# Editing a nanobody against a response regulator receiver domain

The target is a response regulator receiver domain-containing protein from Pseudoxanthomonas: MTDARRLLLIDDEVDLLDILSDAFEIAGFEVVTAIDGQKAMACLHDGTHFDVVISDVAMPGNISGIDVAREAAALYPDARVILASGHPRAELPPLPDRVRYLPKPYRVTQLLQTINAAD

The starting binder is a 120-residue nanobody: EVQLVESGGGLVQPGGSLRLSCAASGFTISTYIMAWFRQAPGKEREFVAESVRKTYLYYGASVVGRFTMSRDDSKNTVYLQMNSLRAEDTAVYYCAALDLSSGHYKYDYWGQGTLVTVSS

Predicted starting complex, target first:
């Protein structure tokens, strides 16, 4: 049994999920991926603890990354929750208090630094 | 010992091209994030390009569309193809490496740099 931090990564771009999963696994995370909000919600309610949740805002279907971020923040008070969007933050609905915003396009080092940022 | 050695810099006219190389030793680049930065005289160091796992590339806004980064894992080397060069691209170009497995998200390893001068 490992104490590796568990990370839920949500994005509808499969090649991005593959690249980021690989990078996070090298960095020592246990990674679970979801291609849409419905699968992300199922992962959150499966009884699996997550330390980090990273979601794209815009995904196909009726469950957005904002919905996922709200649920993750409620279920896991100590988790780092990050939303990525191609729209400026001012154009998004209000984000939950603990949710971090990451503008797209982003660098992988920027994402990693956002995960570890103190606040 | 970890070492990064840049080469390929020189004098070029505006509109010209150069290809920079960065040879890595003391580690295998495959599990590292590799990057190019540059520093013009009197300015802060500027991000140029970043490569993750060979296939994910990100470019700074000032160079996107003109510069292409690539990796050759068999030669443990990264490259920067610089096209459509401008006077503003004049700088010392640095290769940098970040070890994903160390748990640190900083570029810990840097080369000595190679000078690129774009002169009209």

The site spans two helical stretches of the target, around I19 to A27 and V108 to N116, plus neighbouring loops. It is largely nonpolar, with charges at D22 and R107. The binder's CDR2 covers target I19, D22 and P105 to T109, while CDR3 reaches target A23, A27, L112 and N116.

Residues are numbered sequentially along each chain, not by an antibody scheme, and every edit is in the binder. All structures and binding effects here come from computation rather than experiment.

## 1. S101Y and Y105L

The model suggests that S101Y with Y105L leaves affinity far lower than at the start. Binder Y105 lies against target A27, L112 and N116, whereas S101 only grazes target I26. The variant has no reliable pose, so either the lost ring at 105 or the added bulk at 101 could be responsible.

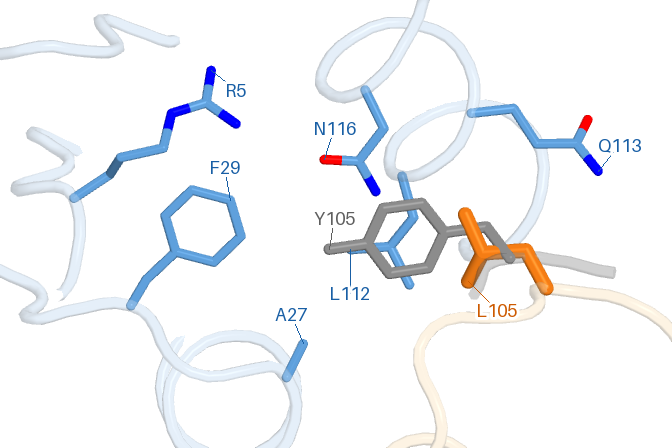
Y105L near target A27, L112 and N116, with the old side chain gray, the new one orange and target residues blue. Only one of the repeated predictions is pictured each time, with dashes for its possible hydrogen bonds; a bond that most other predictions lack is treated as absent in the text.

## 2. R53E and Y56I

Carrying R53E and Y56I, the binder is predicted to bind far worse than the running best. Binder R53 forms a salt bridge with target D22, and Y56 covers target L16, I19 and V108. Facing one acid with another and removing a ring could both hurt, but no dependable pose emerges.

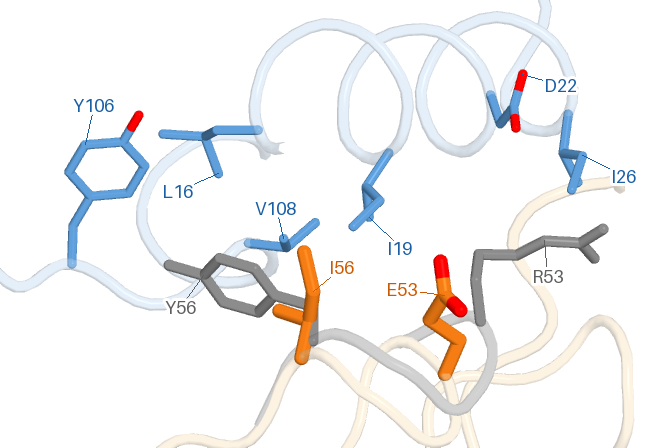
Y56I and R53E with target L16, I19, D22, I26 and V108.

## 3. S101A and Y105W

Against the running best, S101A with Y105W gives better predicted binding, and both edits carry forward. Binder W105 keeps the packing on target A27, L112 and N116 and adds F29, though a backbone hydrogen bond to target Q113 goes. Binder A101 only brushes target I26, as serine does, so the broader ring is the likelier contributor.

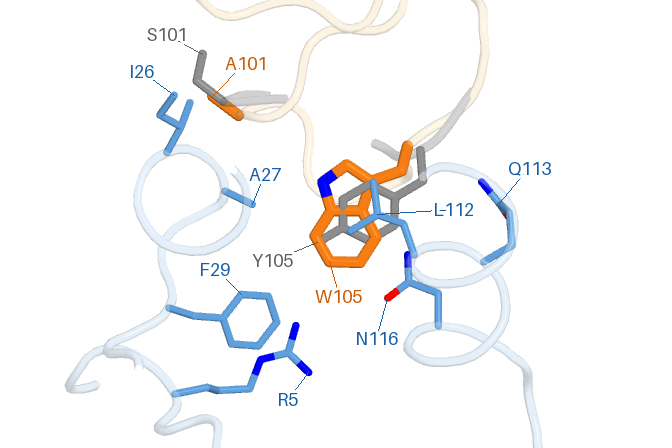
Y105W and S101A with target I26, A27, F29, L112 and N116.

## 4. G103P and Y107F

The model puts affinity higher with G103P and Y107F, making this the running best. Binder position 103 keeps its backbone hydrogen bond to target N116, and the ring at 107 still rests on target T109. Proline may stiffen CDR3, but these contacts do not explain the gain.

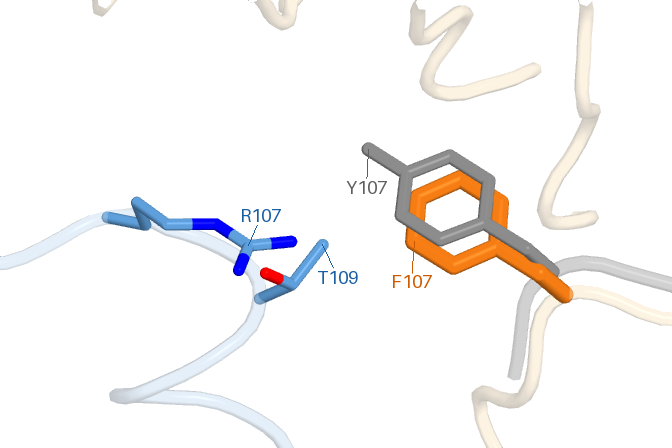
Y107F beside target R107 and T109.

## 5. L100Q

With L100Q, the binder is expected to bind far worse. Binder L100 sits on target A23 and I26, while glutamine retains only I26. A polar amide probably makes a poor partner for this nonpolar helix face.

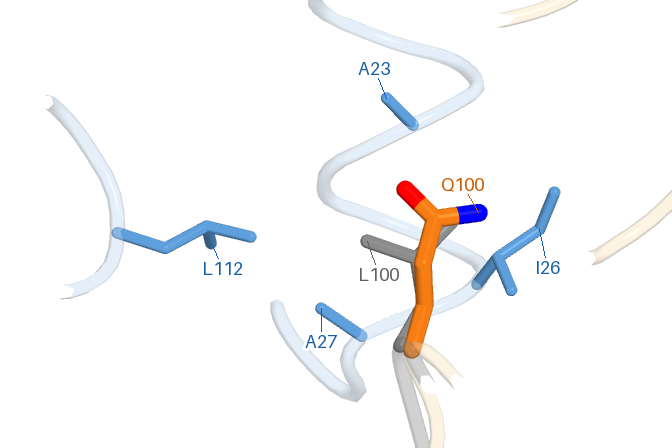
L100Q with target A23, I26, A27 and L112.

## 6. L98H and P103H

Next to the running best, L98H with P103H comes out far worse in predicted binding. Binder L98 presses against target T109, but H98 merely skims T109 and L112. At binder position 103, the backbone bond to target N116 disappears, and nearby W105 trades target I115 for Q113. Together, the edits seem to unseat CDR3.

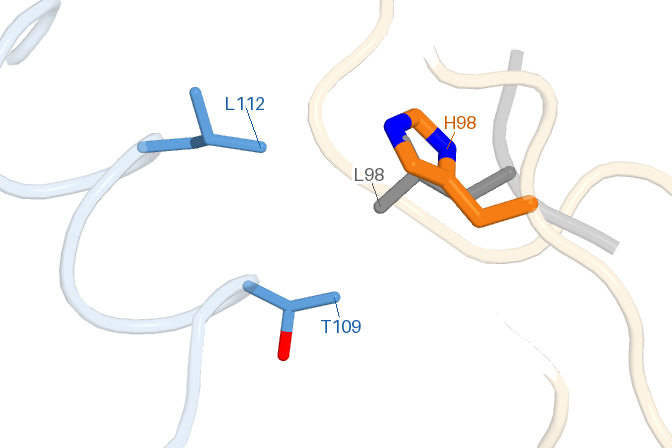
L98H beside target T109 and L112.

## 7. E50W and L100V

The model suggests that E50W with L100V leaves affinity far lower, and it finds no trustworthy pose. Binder E50 pairs with target R107 and hydrogen bonds to T109 and the backbone of V108 and T109. Tryptophan cannot reproduce that carboxylate network, and valine may fall short of leucine's reach to target A23 and I26.

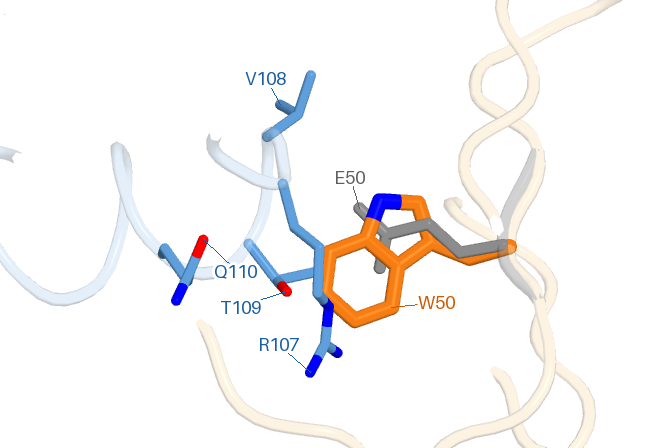
E50W laid onto the earlier design's pose, near target R107, V108 and T109.

## 8. E50D and Y58F

Carrying E50D and Y58F, the binder is predicted to bind worse. Binder D50 keeps the salt bridge to target R107 but loses the hydrogen bonds to V108 and T109, probably because it is shorter. Binder F58 still lies along target P105 to R107, without a hydroxyl to bond to the P105 backbone. Either loss could matter.

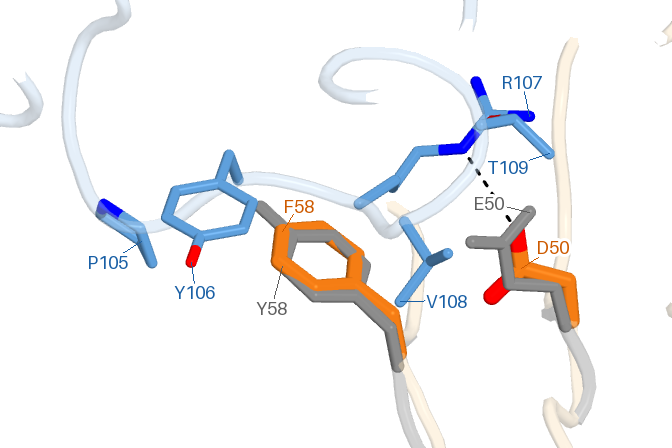
Y58F and E50D with target P105 through T109.

## 9. Y56F and F107Q

Compared with the running best, Y56F plus F107Q gives weaker computed binding. Binder F56 preserves the packing on target L16, I19 and V108, but Q107 lets go of target T109. Binder E50 also loses its salt bridge, L98 its packing and P103 its backbone bond, so the cost may be spread out.

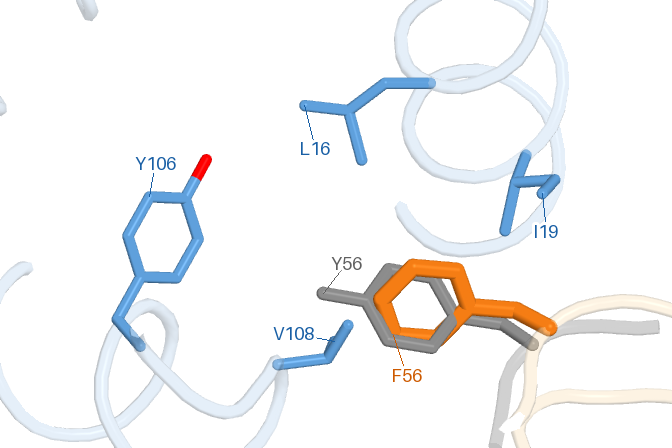
Y56F with target L16, I19, Y106 and V108.

## 10. E50Y and H104T

Modelled affinity is far lower with E50Y and H104T, and the pose is uncertain. Binder H104 bonds to target N116 through its backbone, which threonine could also do. Suspicion therefore falls on replacing binder E50's carboxylate with another bulky ring.

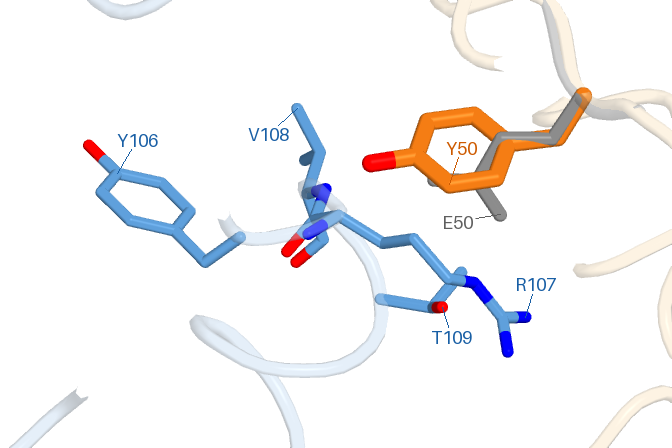
E50Y laid onto the earlier design's pose, near target Y106 through T109.

## 11. F107Y and D108A

With F107Y and D108A, the binder is expected to bind worse. The restored tyrosine still meets target T109, and binder position 108 has no stable contact before or after. Binder L98 loses its packing on target T109, hinting at a loop shift that either edit could cause.

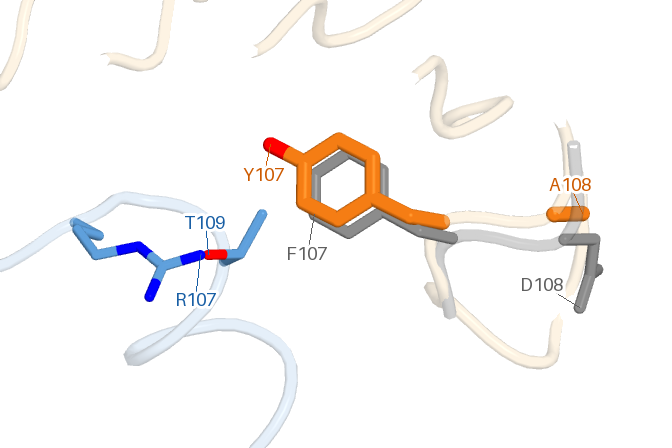
F107Y and D108A near target R107 and T109.

## 12. V52L

Set against the running best, V52L improves predicted binding and carries forward. The longer side chain moves from target V108 to A23, and binder Y56 gains a hydrogen bond to the target V108 backbone. These changes apparently outweigh the losses: binder E50's salt bridge to target R107, Y56's packing on target L16 and L98's on target T109.

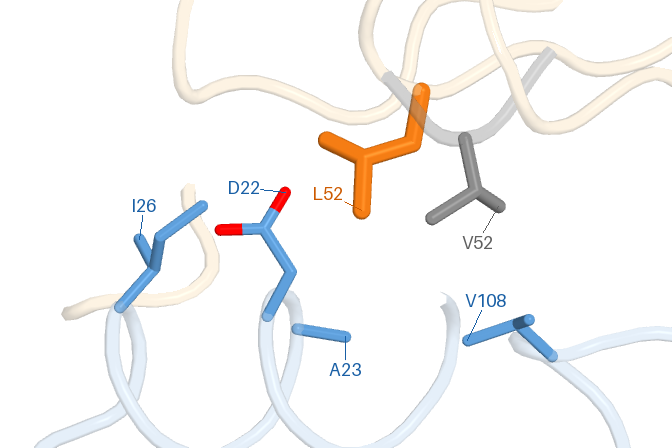
V52L with target D22, A23, I26 and V108.

## 13. L52I and W105Q

The model suggests that L52I with W105Q leaves affinity far lower. Binder I52 falls back from target A23 to V108. Binder Q105 hydrogen bonds to target N116 but gives up tryptophan's packing across A27, F29, L112, I115 and N116. That looks like a poor trade, though both edits may contribute.

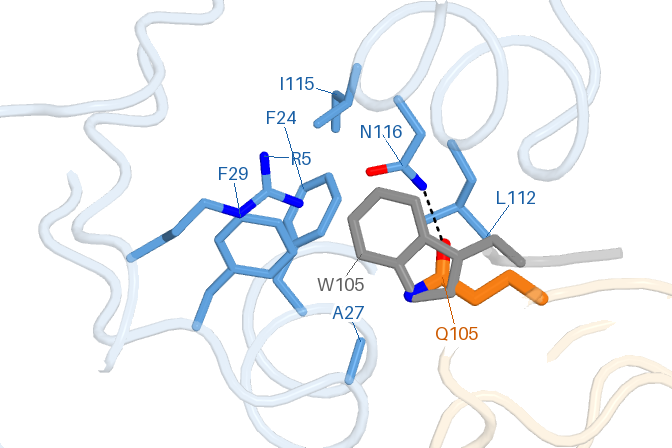
W105Q with target A27, F29, L112, I115 and N116.

## 14. T55S and H104D

Carrying T55S and H104D, the binder is predicted to bind much like the running best, and neither edit is kept. Binder position 55 only grazes target I19 either way. Binder D104 retains the bond to target N116, plausibly because it comes from the backbone.

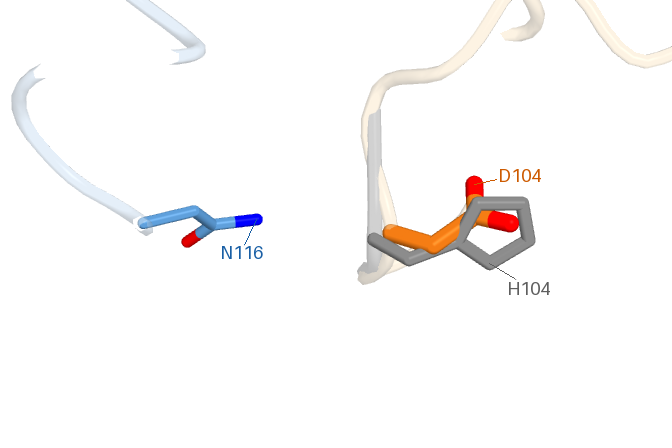
H104D beside target N116.

## 15. Y56H and F107I

Relative to the running best, Y56H with F107I gives far worse computed binding. Binder H56 still touches target I19 and V108 but loses the bond to the V108 backbone. Binder I107 has no lasting contact with target T109. Both replacements may lack the reach of the original rings.

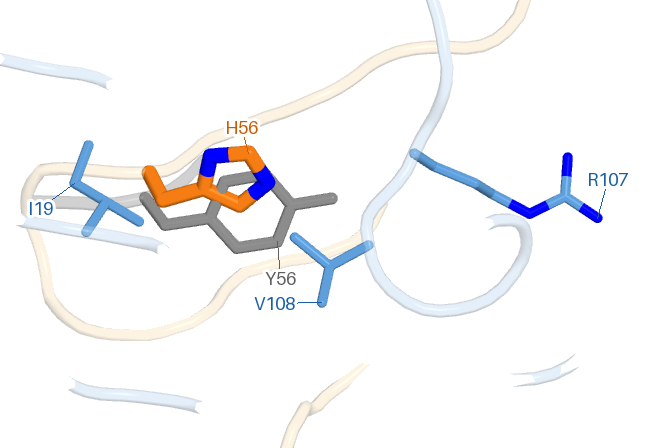
Y56H with target I19, R107 and V108.

## 16. W105M

The model puts affinity lower with W105M. Methionine holds on to target L112 and N116 but misses A27, F29 and I115. This lone edit suggests that being hydrophobic is not enough here, and that tryptophan's broad surface matters.

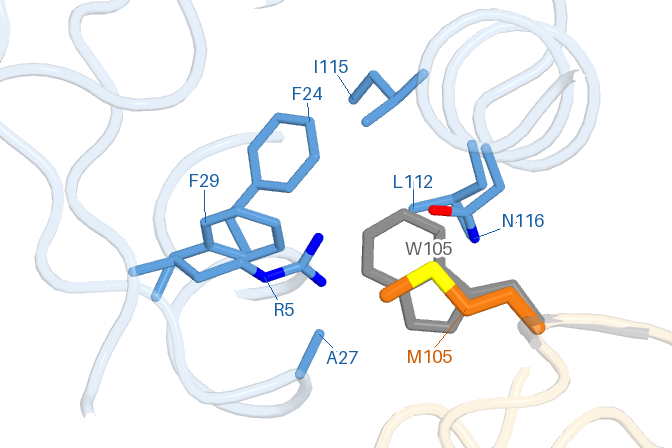
W105M with target A27, F29, L112, I115 and N116.

## 17. Y56I

With Y56I alone, the binder is expected to bind far worse. Both the packing on target I19 and V108 and the bond to the V108 backbone vanish. The short, branched isoleucine apparently cannot span the gap that tyrosine does.

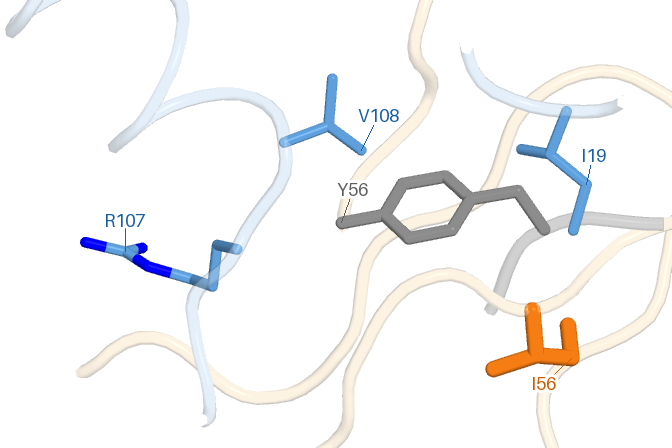
Y56I with target I19, R107 and V108.

## 18. L100Y

Against the running best, L100Y is far worse in predicted binding. Tyrosine still meets target A23 and I26, and binder E50 regains its salt bridge. However, binder Y56 and H104 lose their hydrogen bonds to target V108 and N116, respectively. The larger ring may shift how the whole binder sits.

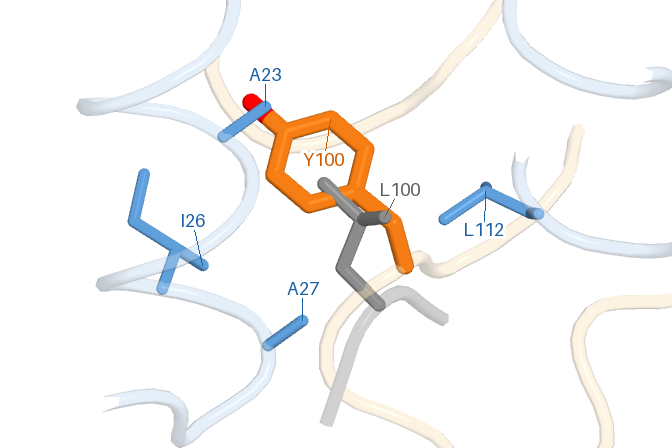
L100Y with target A23, I26, A27 and L112.

## 19. Y56F and H104D

The model suggests that Y56F with H104D leaves affinity lower. Binder F56 adds packing on target L16 and L20 but loses the bond to the V108 backbone, while D104 now only skims target N116. Since H104D is tolerated in variant 14, the missing hydroxyl is the likelier cause.

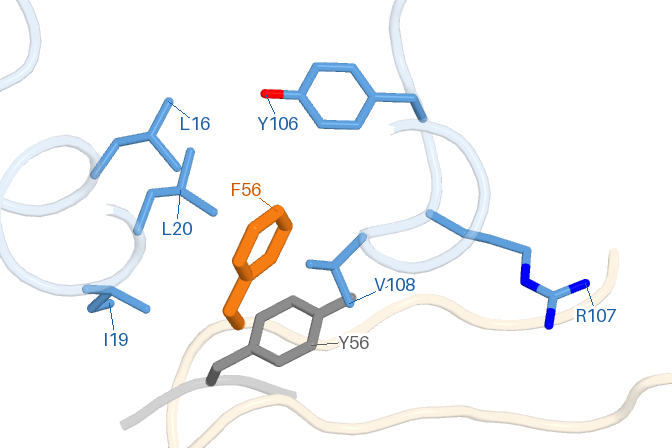
Y56F with target L16, I19, L20 and V108.

## What this target wants

The overall best is variant 12, which carries V52L, S101A, G103P, Y105W and Y107F. It has a confidently modelled interface and is predicted to bind far better than the start.

Its sequence is: EVQLVESGGGLVQPGGSLRLSCAASGFTISTYIMAWFRQAPGKEREFVAESLRKTYLYYGASVVGRFTMSRDDSKNTVYLQMNSLRAEDTAVYYCAALDLASPHWKFDYWGQGTLVTVSS

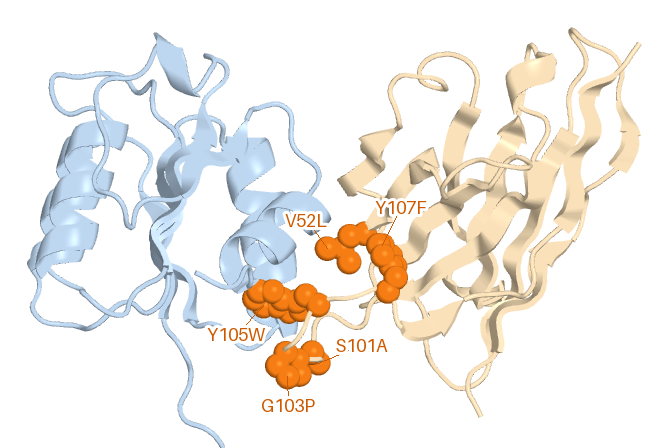
The final complex, with the target pale blue, the binder pale orange and side chains that differ from the start as orange spheres.

In the binder's CDR2, the predictions favor glutamate at 50, apparently more for its hydrogen bonds to target V108 and T109 than for a salt bridge. They favor leucine at 52 against target A23 and tyrosine at 56 across target I19 and V108. The best design also retains binder R53 opposite target D22 and Y58 along target P105 to R107, though neither is tested alone.

In CDR3, they favor nonpolar side chains that fit closely: leucine at 100 on target A23 and I26, and tryptophan at 105 bridging the A27 and L112 helices. Binder A101, P103 and F107 belong to the favored combination, but each arrives with another edit.

The changes to avoid, by these predictions, are bulky rings at binder position 50, smaller replacements for Y56 or W105, and a polar or oversized residue at 100.